Designing a nanobody against a Pseudomonas DUF1652 protein

The target is a DUF1652 domain-containing protein from Pseudomonas, possibly just one domain of it: MMTISFQEARQIIELSFVPLACECKEEEQGITVRLFHAQSGEPQLVVTAIAPERYASIRAISQLVLEIRQELSVAKLRKQMSYSL

The starting nanobody, numbered sequentially rather than by an antibody scheme, is: EVQLVESGGGLVQPGGSLRLSCAASGFTFRNLFDSWVRQAPGKGLEWVATILVDGSLADYVDSVKGRFTISRDNAKKSLYLQMNSLRAEDTAVYYCAKEYYDDYLDPGIYRGQGTLVTVSS

Backbone model:
């Protein structure tokens, strides 16, 4: 079985980022993932235009989650470098 | 320091079976996915299987479907790969791979030294 439903994919993706809040919004040709602090609502990252094949299997979702986490790490580093320089 | 140790490899005849194990030590982690990957001699890494850590879903590369089973023992915090009906093309070093993230380590895929599986007459 190579594919999973959007509802299953959403649950897995949103659980993957706890304690950050994560919202997967289904759009016409894919999804947008929004990450934000749960209490303050402060946005941390938005990834748009995620194609359906990137969340159609647990392998694909694991790669997507890792990529998003790496983007979060880069965003934090760039913020820190801006303060240091 | 965190370590991943694969074991259970060896020499087996075509059609035989092996069970690989992965032990994690020094880990406190919140990953949702465990994977097996392999590298045949002179080739790049190939994904083999991924399982959700609650065991509810698993996926496999097409060449191993029906022959390999990925599983976890949550009580022992161990990852397994049961390999049946082995073929010569399954010859490779097998690695368990974990997606890792916390405040102390960069996000990435972490793997051990691997365990060699040789399928030969």
């Amino acid at each position: 079985m190579m594919t999973i439903s959007f509802q299953e994919a959403r649950q897995i993706i949103e659980l993957s980022f706890v304690p950050l809040a994560c919202e997967c919004k289904e759009e016409e040709q894919g999804i947008t993932v929004r990450l934000f602090h749960a209490q303050s609502g402060e946005p941390q990252l938005v990834v748009t235009a995620i194609a359906p094949e990137r969340y159609a299997s647990i392998r694909a979702i694991s790669q997507l989650v890792l990529e998003i986490r790496q983007e979060l790490s880069v965003a934090k580093l760039r913020k820190q470098m801006s303060y240091s320089l | 320091e965190v370590q991943l140790v694969e074991s259970g490899g060896g020499l087996v005849q075509p059609g035989g079976s092996l069970r690989l194990s992965c032990a994690a030590s020094g880990f406190t982690f919140r990953n949702l996915f465990d994977s097996w990957v392999r590298q045949a001699p002179g080739k790049g890494l190939e994904w083999v299987a991924t399982i959700l850590v609650d065991g509810s879903l698993a996926d496999y590369v097409d060449s191993v479907k029906g022959r390999f089973t990925i599983s976890r023992d949550n009580a022992k915090k161990s990852l397994y790969l049961q390999m049946n009906s082995l073929r010569a093309e399954d010859t490779a070093v097998y690695y368990c791979a974990k997606e890792y993230y916390d405040d102390y380590l960069d996000p990435g895929i972490y793997r051990g030294q691997g365990t060699l599986v040789t399928v030969s007459s």

All structures and effects on binding described here are computed, not measured.

How does a nanobody with Phe33Arg, Ile51Val, Leu57Arg and Gly108Pro bind compared with the starting design? It is predicted to bind far more weakly. Originally, Phe33 rests on the target's Ile12, Ile61 and Ser62, and Leu57 on its Ile58, while Ile51 and Gly108 only graze the surface. The candidate cannot be placed reliably, but two charged arginines plausibly suit this greasy patch poorly.

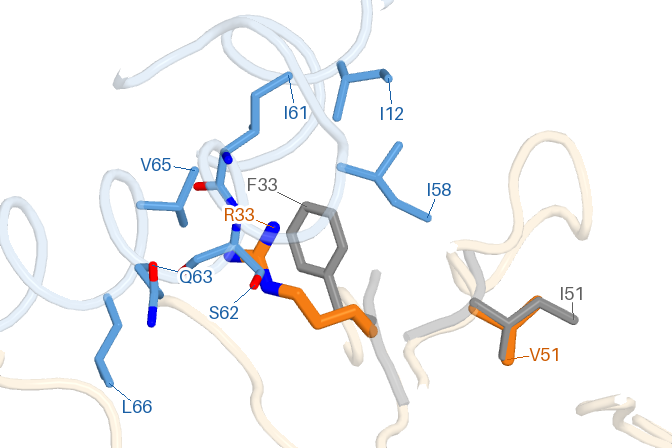
Phe33Arg and Ile51Val on the earlier pose near target Ile12, Ile58 and Ile61, with old side chains gray, new ones orange and target residues blue. Each close-up shows one of several predicted models, with close polar atoms joined by dashes; the text follows the consensus of the predictions, so the two can differ.

Do Tyr101Phe, Pro107Gln and Ile109Met help or harm binding? They harm it, in the prediction. Phe101 keeps the tyrosine's contact with target Arg69. Gln107 also meets Arg69, but gives up the proline's packing against target Gln70 and Ser73 and its backbone hydrogen bond to Gln70. Position 109 loses target Leu66, so a looser CDR3 loop may be the cause.

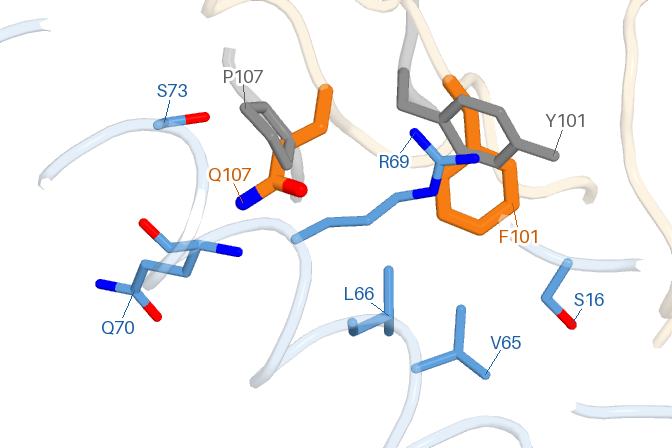
Pro107Gln and Tyr101Phe with target Arg69, Gln70 and Ser73.

Could Arg30Gln, Leu32Thr and Leu57Tyr weaken the interaction? Yes, they are expected to weaken it. Arg30 only skims the target, but Leu32 lies against its Leu15 and Ser16, and Leu57 against its Ile58. A smaller threonine and a bulkier tyrosine may fit those places less well, though no dependable structure emerges to show it.

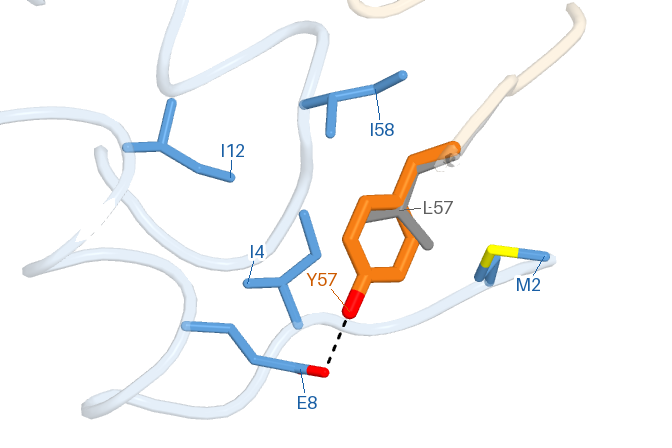
Leu57Tyr with target Ile4, Ile12 and Ile58.

Should I prioritize a candidate with Thr50Asp, Glu99Phe and Pro107Asp? No, predicted binding falls sharply, and its position on the target is uncertain. Thr50 sits against target Ile58, where a charge would probably be costly to bury. Phe99 adds bulk where glutamate brushes target Ser62, Val65 and Leu66, and Asp107 replaces a ring that packs further along that helix.

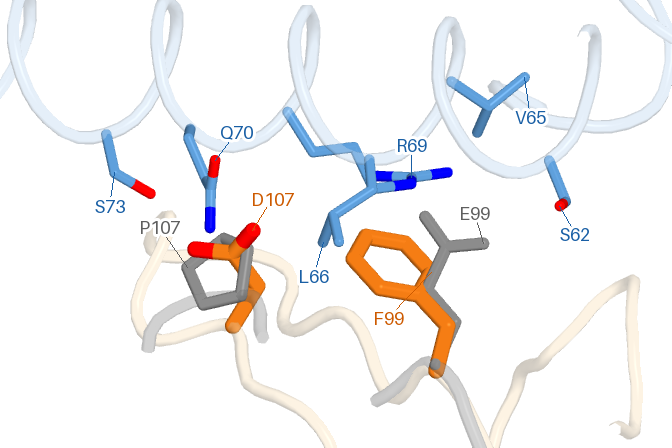
Pro107Asp and Glu99Phe on the earlier pose, with target Leu66, Arg69 and Gln70.

How does the Arg30Asn and Pro107Gly candidate compare with the best design so far, still the starting one? Its modelled binding is weaker. Neither new residue holds a contact, so position 107 no longer meets target Arg69, Gln70 or Ser73. The binder's Glu99 gains a salt bridge to Arg69, apparently too little to compensate.

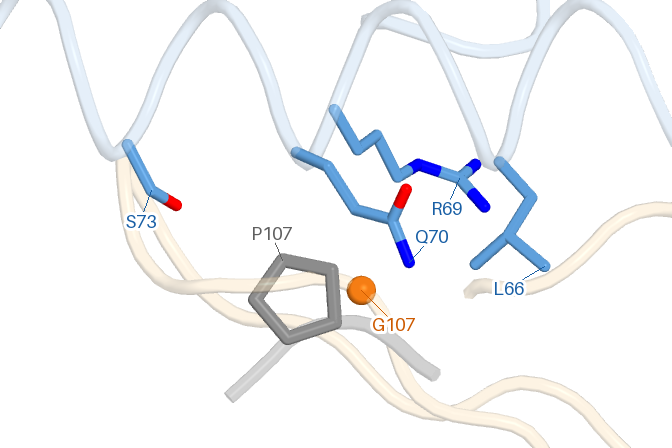
Pro107Gly with target Arg69, Gln70 and Ser73.

Do Arg30Asn, Asp102Ser and Leu105Asp help or harm? Neither, really: predicted binding is about the same, and they are not kept. Positions 102 and 105 have no lasting contact before or after, and position 30 loses only a light touch on target Val18 and Pro19. The hydrogen bond from binder Pro107 to target Gln70 also disappears, suggesting that it is dispensable.

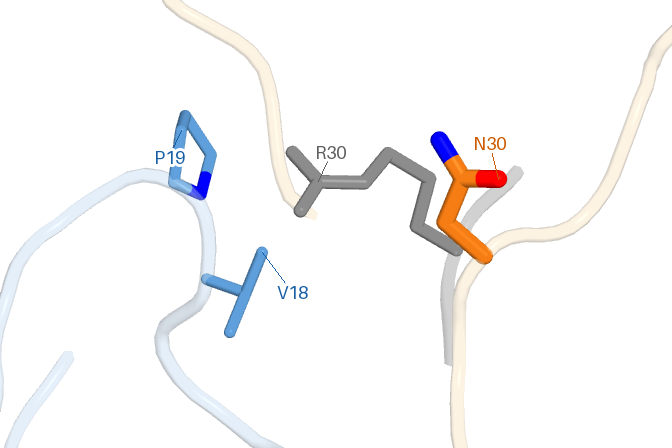
Arg30Asn with target Val18 and Pro19.

Could Arg30Trp and Glu99Tyr weaken the interaction? Yes, the prediction is much weaker binding, with no trustworthy placement. Both original residues make only glancing contacts. As with Phe99 earlier, a large ring may lack room beside target Ser62, Val65 and Leu66, although the tryptophan could also be responsible.

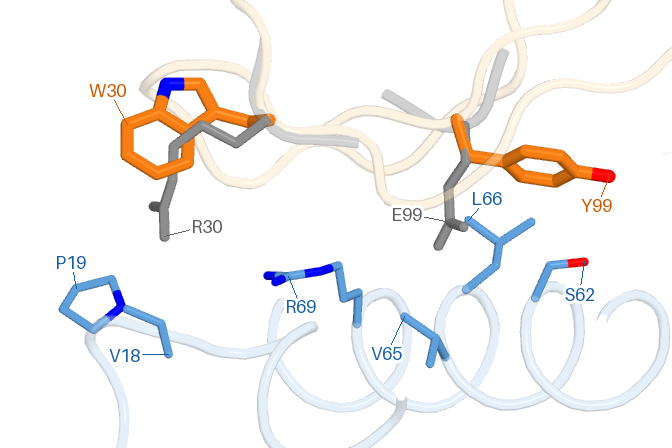
Glu99Tyr and Arg30Trp on the earlier pose, with target Val18, Val65 and Leu66.

Should I prioritize Leu32Tyr, Glu99Asp and Asp103Gly? Yes, predicted binding rises, making this the best design so far. Tyr32 retains the leucine's packing against target Leu15 and Ser16 and adds a hydrogen bond to the Leu15 backbone. Asp99 turns a marginal contact into a salt bridge with target Arg69, and Gly103 just reaches the surface, where the aspartate had no stable contact.

Elsewhere, binder Arg30 settles onto target Val18, and binder Phe33 extends to target Ile58 and Val65, while binder Pro107 and Ile109 lose contacts. The new polar pairings probably contribute, but no single mutation can claim the gain.

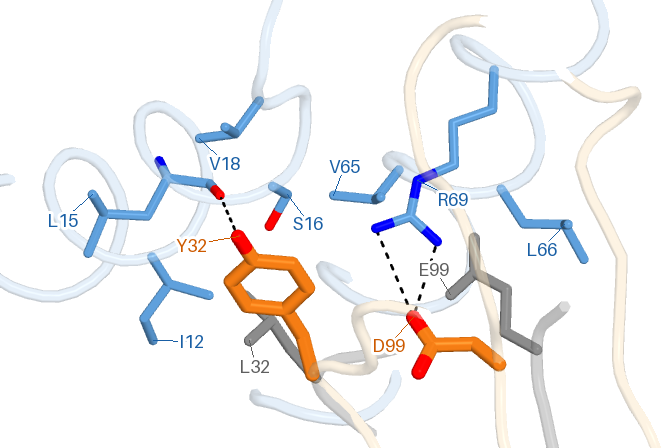
Leu32Tyr and Glu99Asp with target Leu15, Ser16 and Arg69.

How does a candidate adding Phe33Pro, Asp59Tyr, Tyr101Phe and Tyr104Leu bind? It is predicted to bind far more weakly than the best design so far, and its arrangement is unresolved. Asp59 and Tyr104 are peripheral beforehand, while Tyr101 lies against target Phe17 and Arg69. Proline at 33 is a likely culprit, since it removes the aromatic ring covering target Ile12, Ile58, Ile61 and Val65 and constrains the backbone.

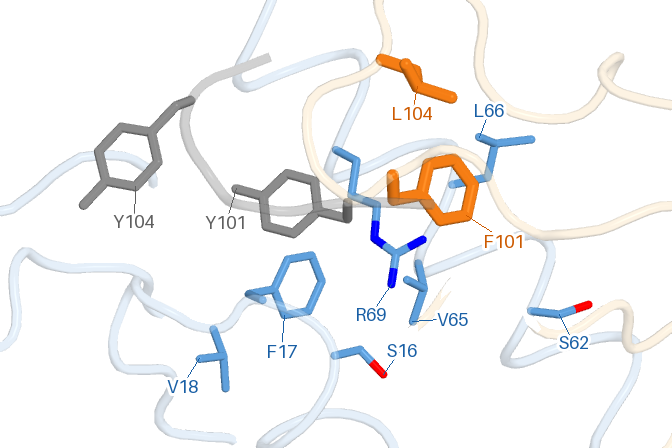
Tyr101Phe and Tyr104Leu on the earlier pose, with target Phe17 and Arg69.

Do Leu105Asn and Ile109Val help or harm? They help predicted binding, and both are carried forward. Val109 nestles against target Leu66, which the isoleucine now hardly reaches, so the shorter branched side chain may fit better. Position 105 stays clear of the target. Binder Asp59 and Asp62 gain hydrogen bonds to the backbone of target Met2 and Met1, respectively, while binder Leu52 leaves target Ile58.

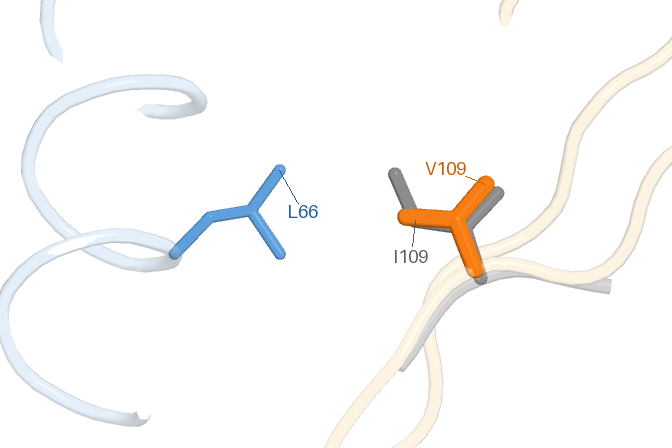
Ile109Val with target Leu66.

Could Arg30Gly, Leu57Arg, Asp99Glu and Gly103Asp weaken the interaction? Yes, a large loss is expected. Arg57 keeps target Ile58 and gains a salt bridge with target Glu8, but the longer Glu99 rests on target Ser62 instead of pairing with Arg69. Gly30 loses target Val18, Asp103 holds no contact, and the hydrogen bonds to target Met1 and Met2 vanish. The new charge pair apparently cannot repay these losses.

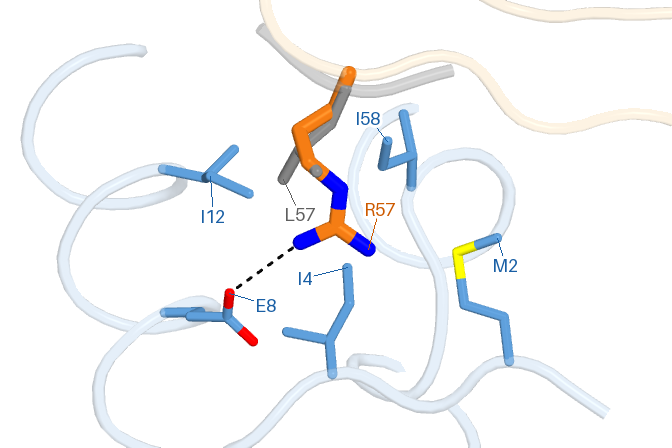
Leu57Arg with target Glu8 and Ile58.

Should I prioritize Tyr32Leu and Leu57Met? There is no particular reason to: computed binding is essentially unchanged, and neither is kept. Leu32 holds target Ser16 but loses the tyrosine's contacts with Leu15 and Arg69. Met57 stays on target Ile58 and trades Met2 for Ile4. Unless the two effects cancel, both positions have some latitude.

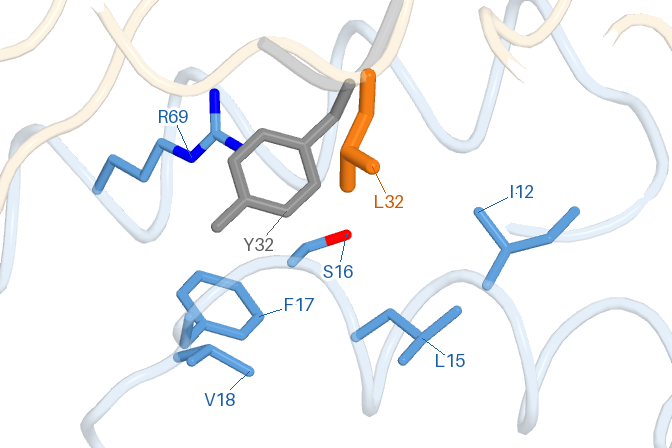
Tyr32Leu with target Leu15, Ser16 and Arg69.

How does the Arg30Val and Tyr101Glu candidate compare with the best design so far? It binds far more weakly in the prediction. Val30 fails to hold target Val18, and Glu101 loses the tyrosine's packing against target Phe17 and Arg69. Glutamate might seem a natural partner for that arginine, yet it forms no salt bridge, suggesting that this position needs a ring's broad surface.

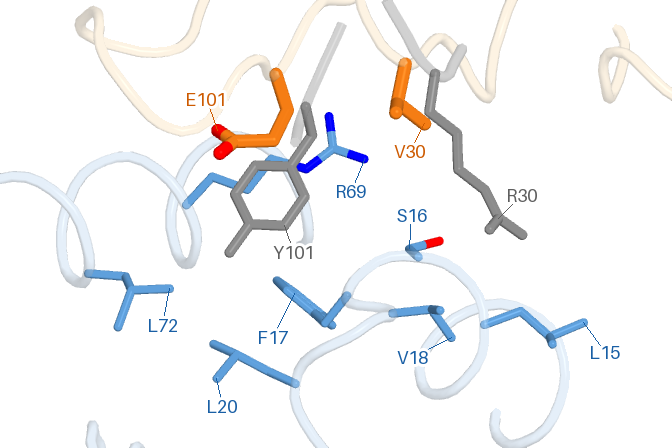
Tyr101Glu and Arg30Val with target Phe17, Val18 and Arg69.

Do Tyr32His, Asp59Gly, Asp102Leu and Tyr104Phe help or harm? They harm predicted binding severely. Beforehand, Tyr32 meets target Leu15, Ser16 and Arg69, Asp59 meets its Met2 and Ile58, and Tyr104 its Pro19 and Lys76, while Asp102 is marginal. Several contacts are put at risk together, and without a credible complex the cause stays open.

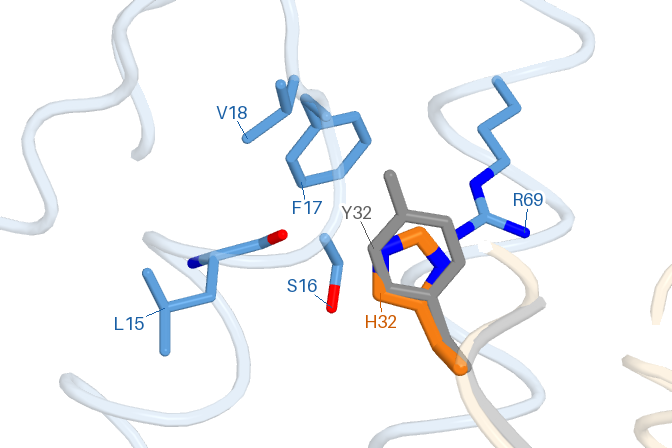
Tyr32His on the earlier pose, with target Leu15, Ser16 and Arg69.

Could Arg30Asn, Tyr100Phe, Asp106Gly and Val109Ile weaken the interaction? Yes, they are predicted to weaken it greatly. Asn30 only brushes target Val18, where arginine packs. Positions 100 and 106 remain at the fringe, and Ile109 still meets target Leu66. These small changes in contact do not explain so large a drop.

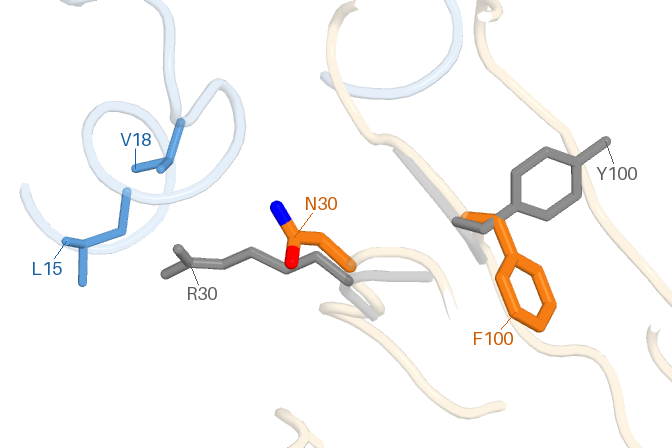
Arg30Asn and Tyr100Phe with target Leu15 and Val18.

Should I prioritize Phe33Thr, Tyr100Val and Tyr101Ala? No, modelled binding falls, and the nanobody sits differently. Position 33 moves from target Ile12, Ser62 and Val65 to Arg69, position 101 moves from target Phe17 and Arg69 to Pro19, and position 100 loses its faint contact. The rings at 33 and 101 may therefore help set the binder's orientation.

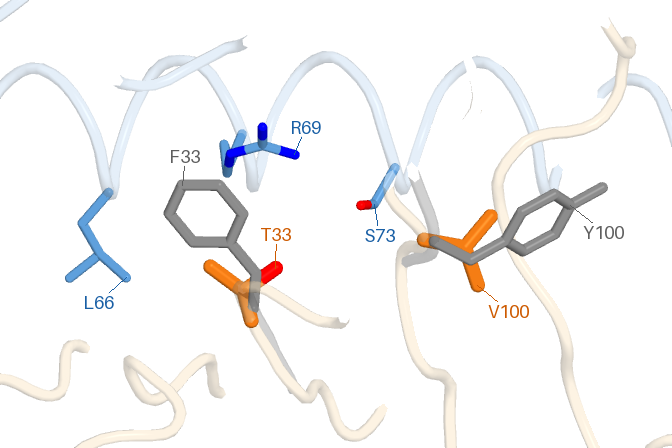
Phe33Thr and Tyr100Val with target Leu66, Arg69 and Ser73, the old binder laid onto the new pose.

How does a candidate with Arg30Leu, Phe33His and Tyr104Phe bind? It is expected to bind far more weakly than the best design so far, with no clear placement. Histidine is aromatic but smaller and more polar than phenylalanine, probably a poor match for target Ile12 and Val65. Disturbing Arg30 on target Val18 or Tyr104 on target Pro19 could also matter.

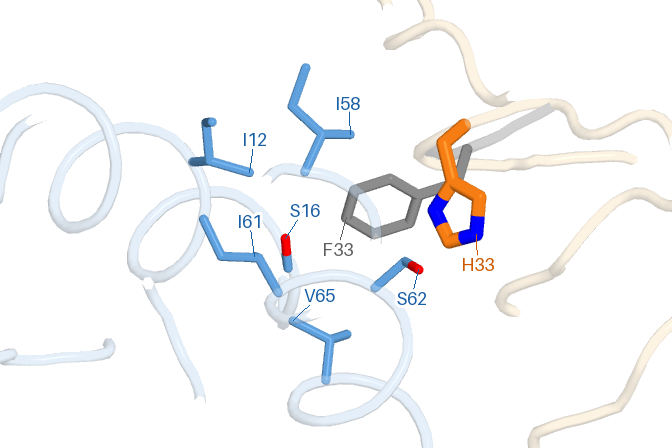
Phe33His on the earlier pose, with target Ile12, Ser62 and Val65.

Do Leu57Gln, Tyr104Gly, Asp106Asn and Pro107Ala help or harm? They help, by the prediction, and all are kept. Gln57 leaves target Met2 but stays on Ile58, and Ala107 preserves the proline's contact with target Arg69. Gly104 gives up target Pro19 and Lys76, and Asn106 loses a slight touch on target Ser73.

Binder Leu52 regains target Ile58, and binder Asp59 now bonds to the backbone of target Arg59, while the bonds to target Met1 and Met2 are lost. Better seating of CDR2 may outweigh the losses, but the contacts do not fully explain the gain.

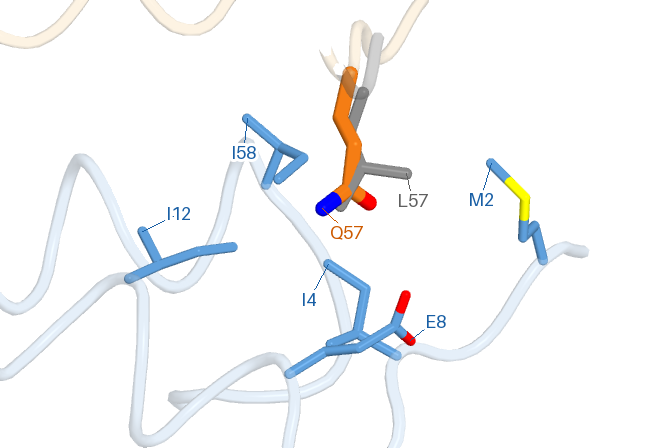
Leu57Gln with target Met2 and Ile58.

This candidate is the best overall, predicted to bind far better than the start, with moderate confidence in its modelled interface. It carries Leu32Tyr, Leu57Gln, Glu99Asp, Asp103Gly, Tyr104Gly, Leu105Asn, Asp106Asn, Pro107Ala and Ile109Val.

Its sequence is: EVQLVESGGGLVQPGGSLRLSCAASGFTFRNYFDSWVRQAPGKGLEWVATILVDGSQADYVDSVKGRFTISRDNAKKSLYLQMNSLRAEDTAVYYCAKDYYDGGNNAGVYRGQGTLVTVSS

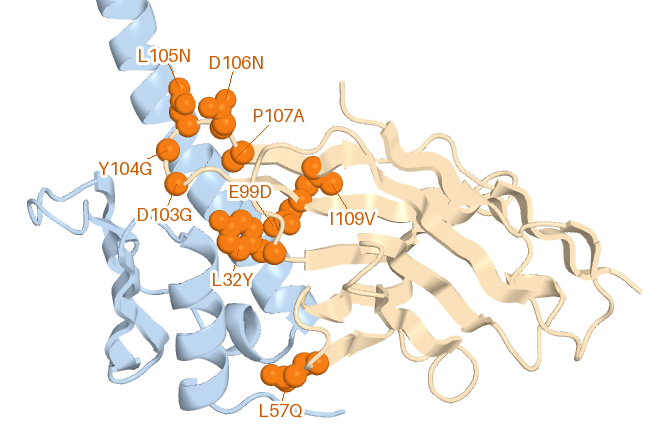
The final complex, with the target pale blue, the binder pale orange and side chains that differ from the start as orange spheres.

What does this target want from a binder? Since the mutations always come in groups, each preference is an inference. The predictions favor covering the target's Ile12, Ile58, Val65 and Leu66 with largely nonpolar side chains: Phe33 above all, supported by Thr50, Leu52 and a compact Val109. Binder Trp47 and Asp59 hold the neighboring target Arg59.

Around target Arg69, they favor a short acid at binder position 99 and tyrosines at 101 and 32, which also cover target Leu15 to Phe17, though leucine can serve at 32. Arg30 seems worth keeping once it rests on target Val18. Position 57 accepts leucine, methionine or glutamine, and 107 accepts proline or alanine.

The predictions disfavor candidates that replace Phe33 or Tyr101, put a ring at 99, or bring a charge to 50 or 57 beside target Ile58, even when that charge finds a partner.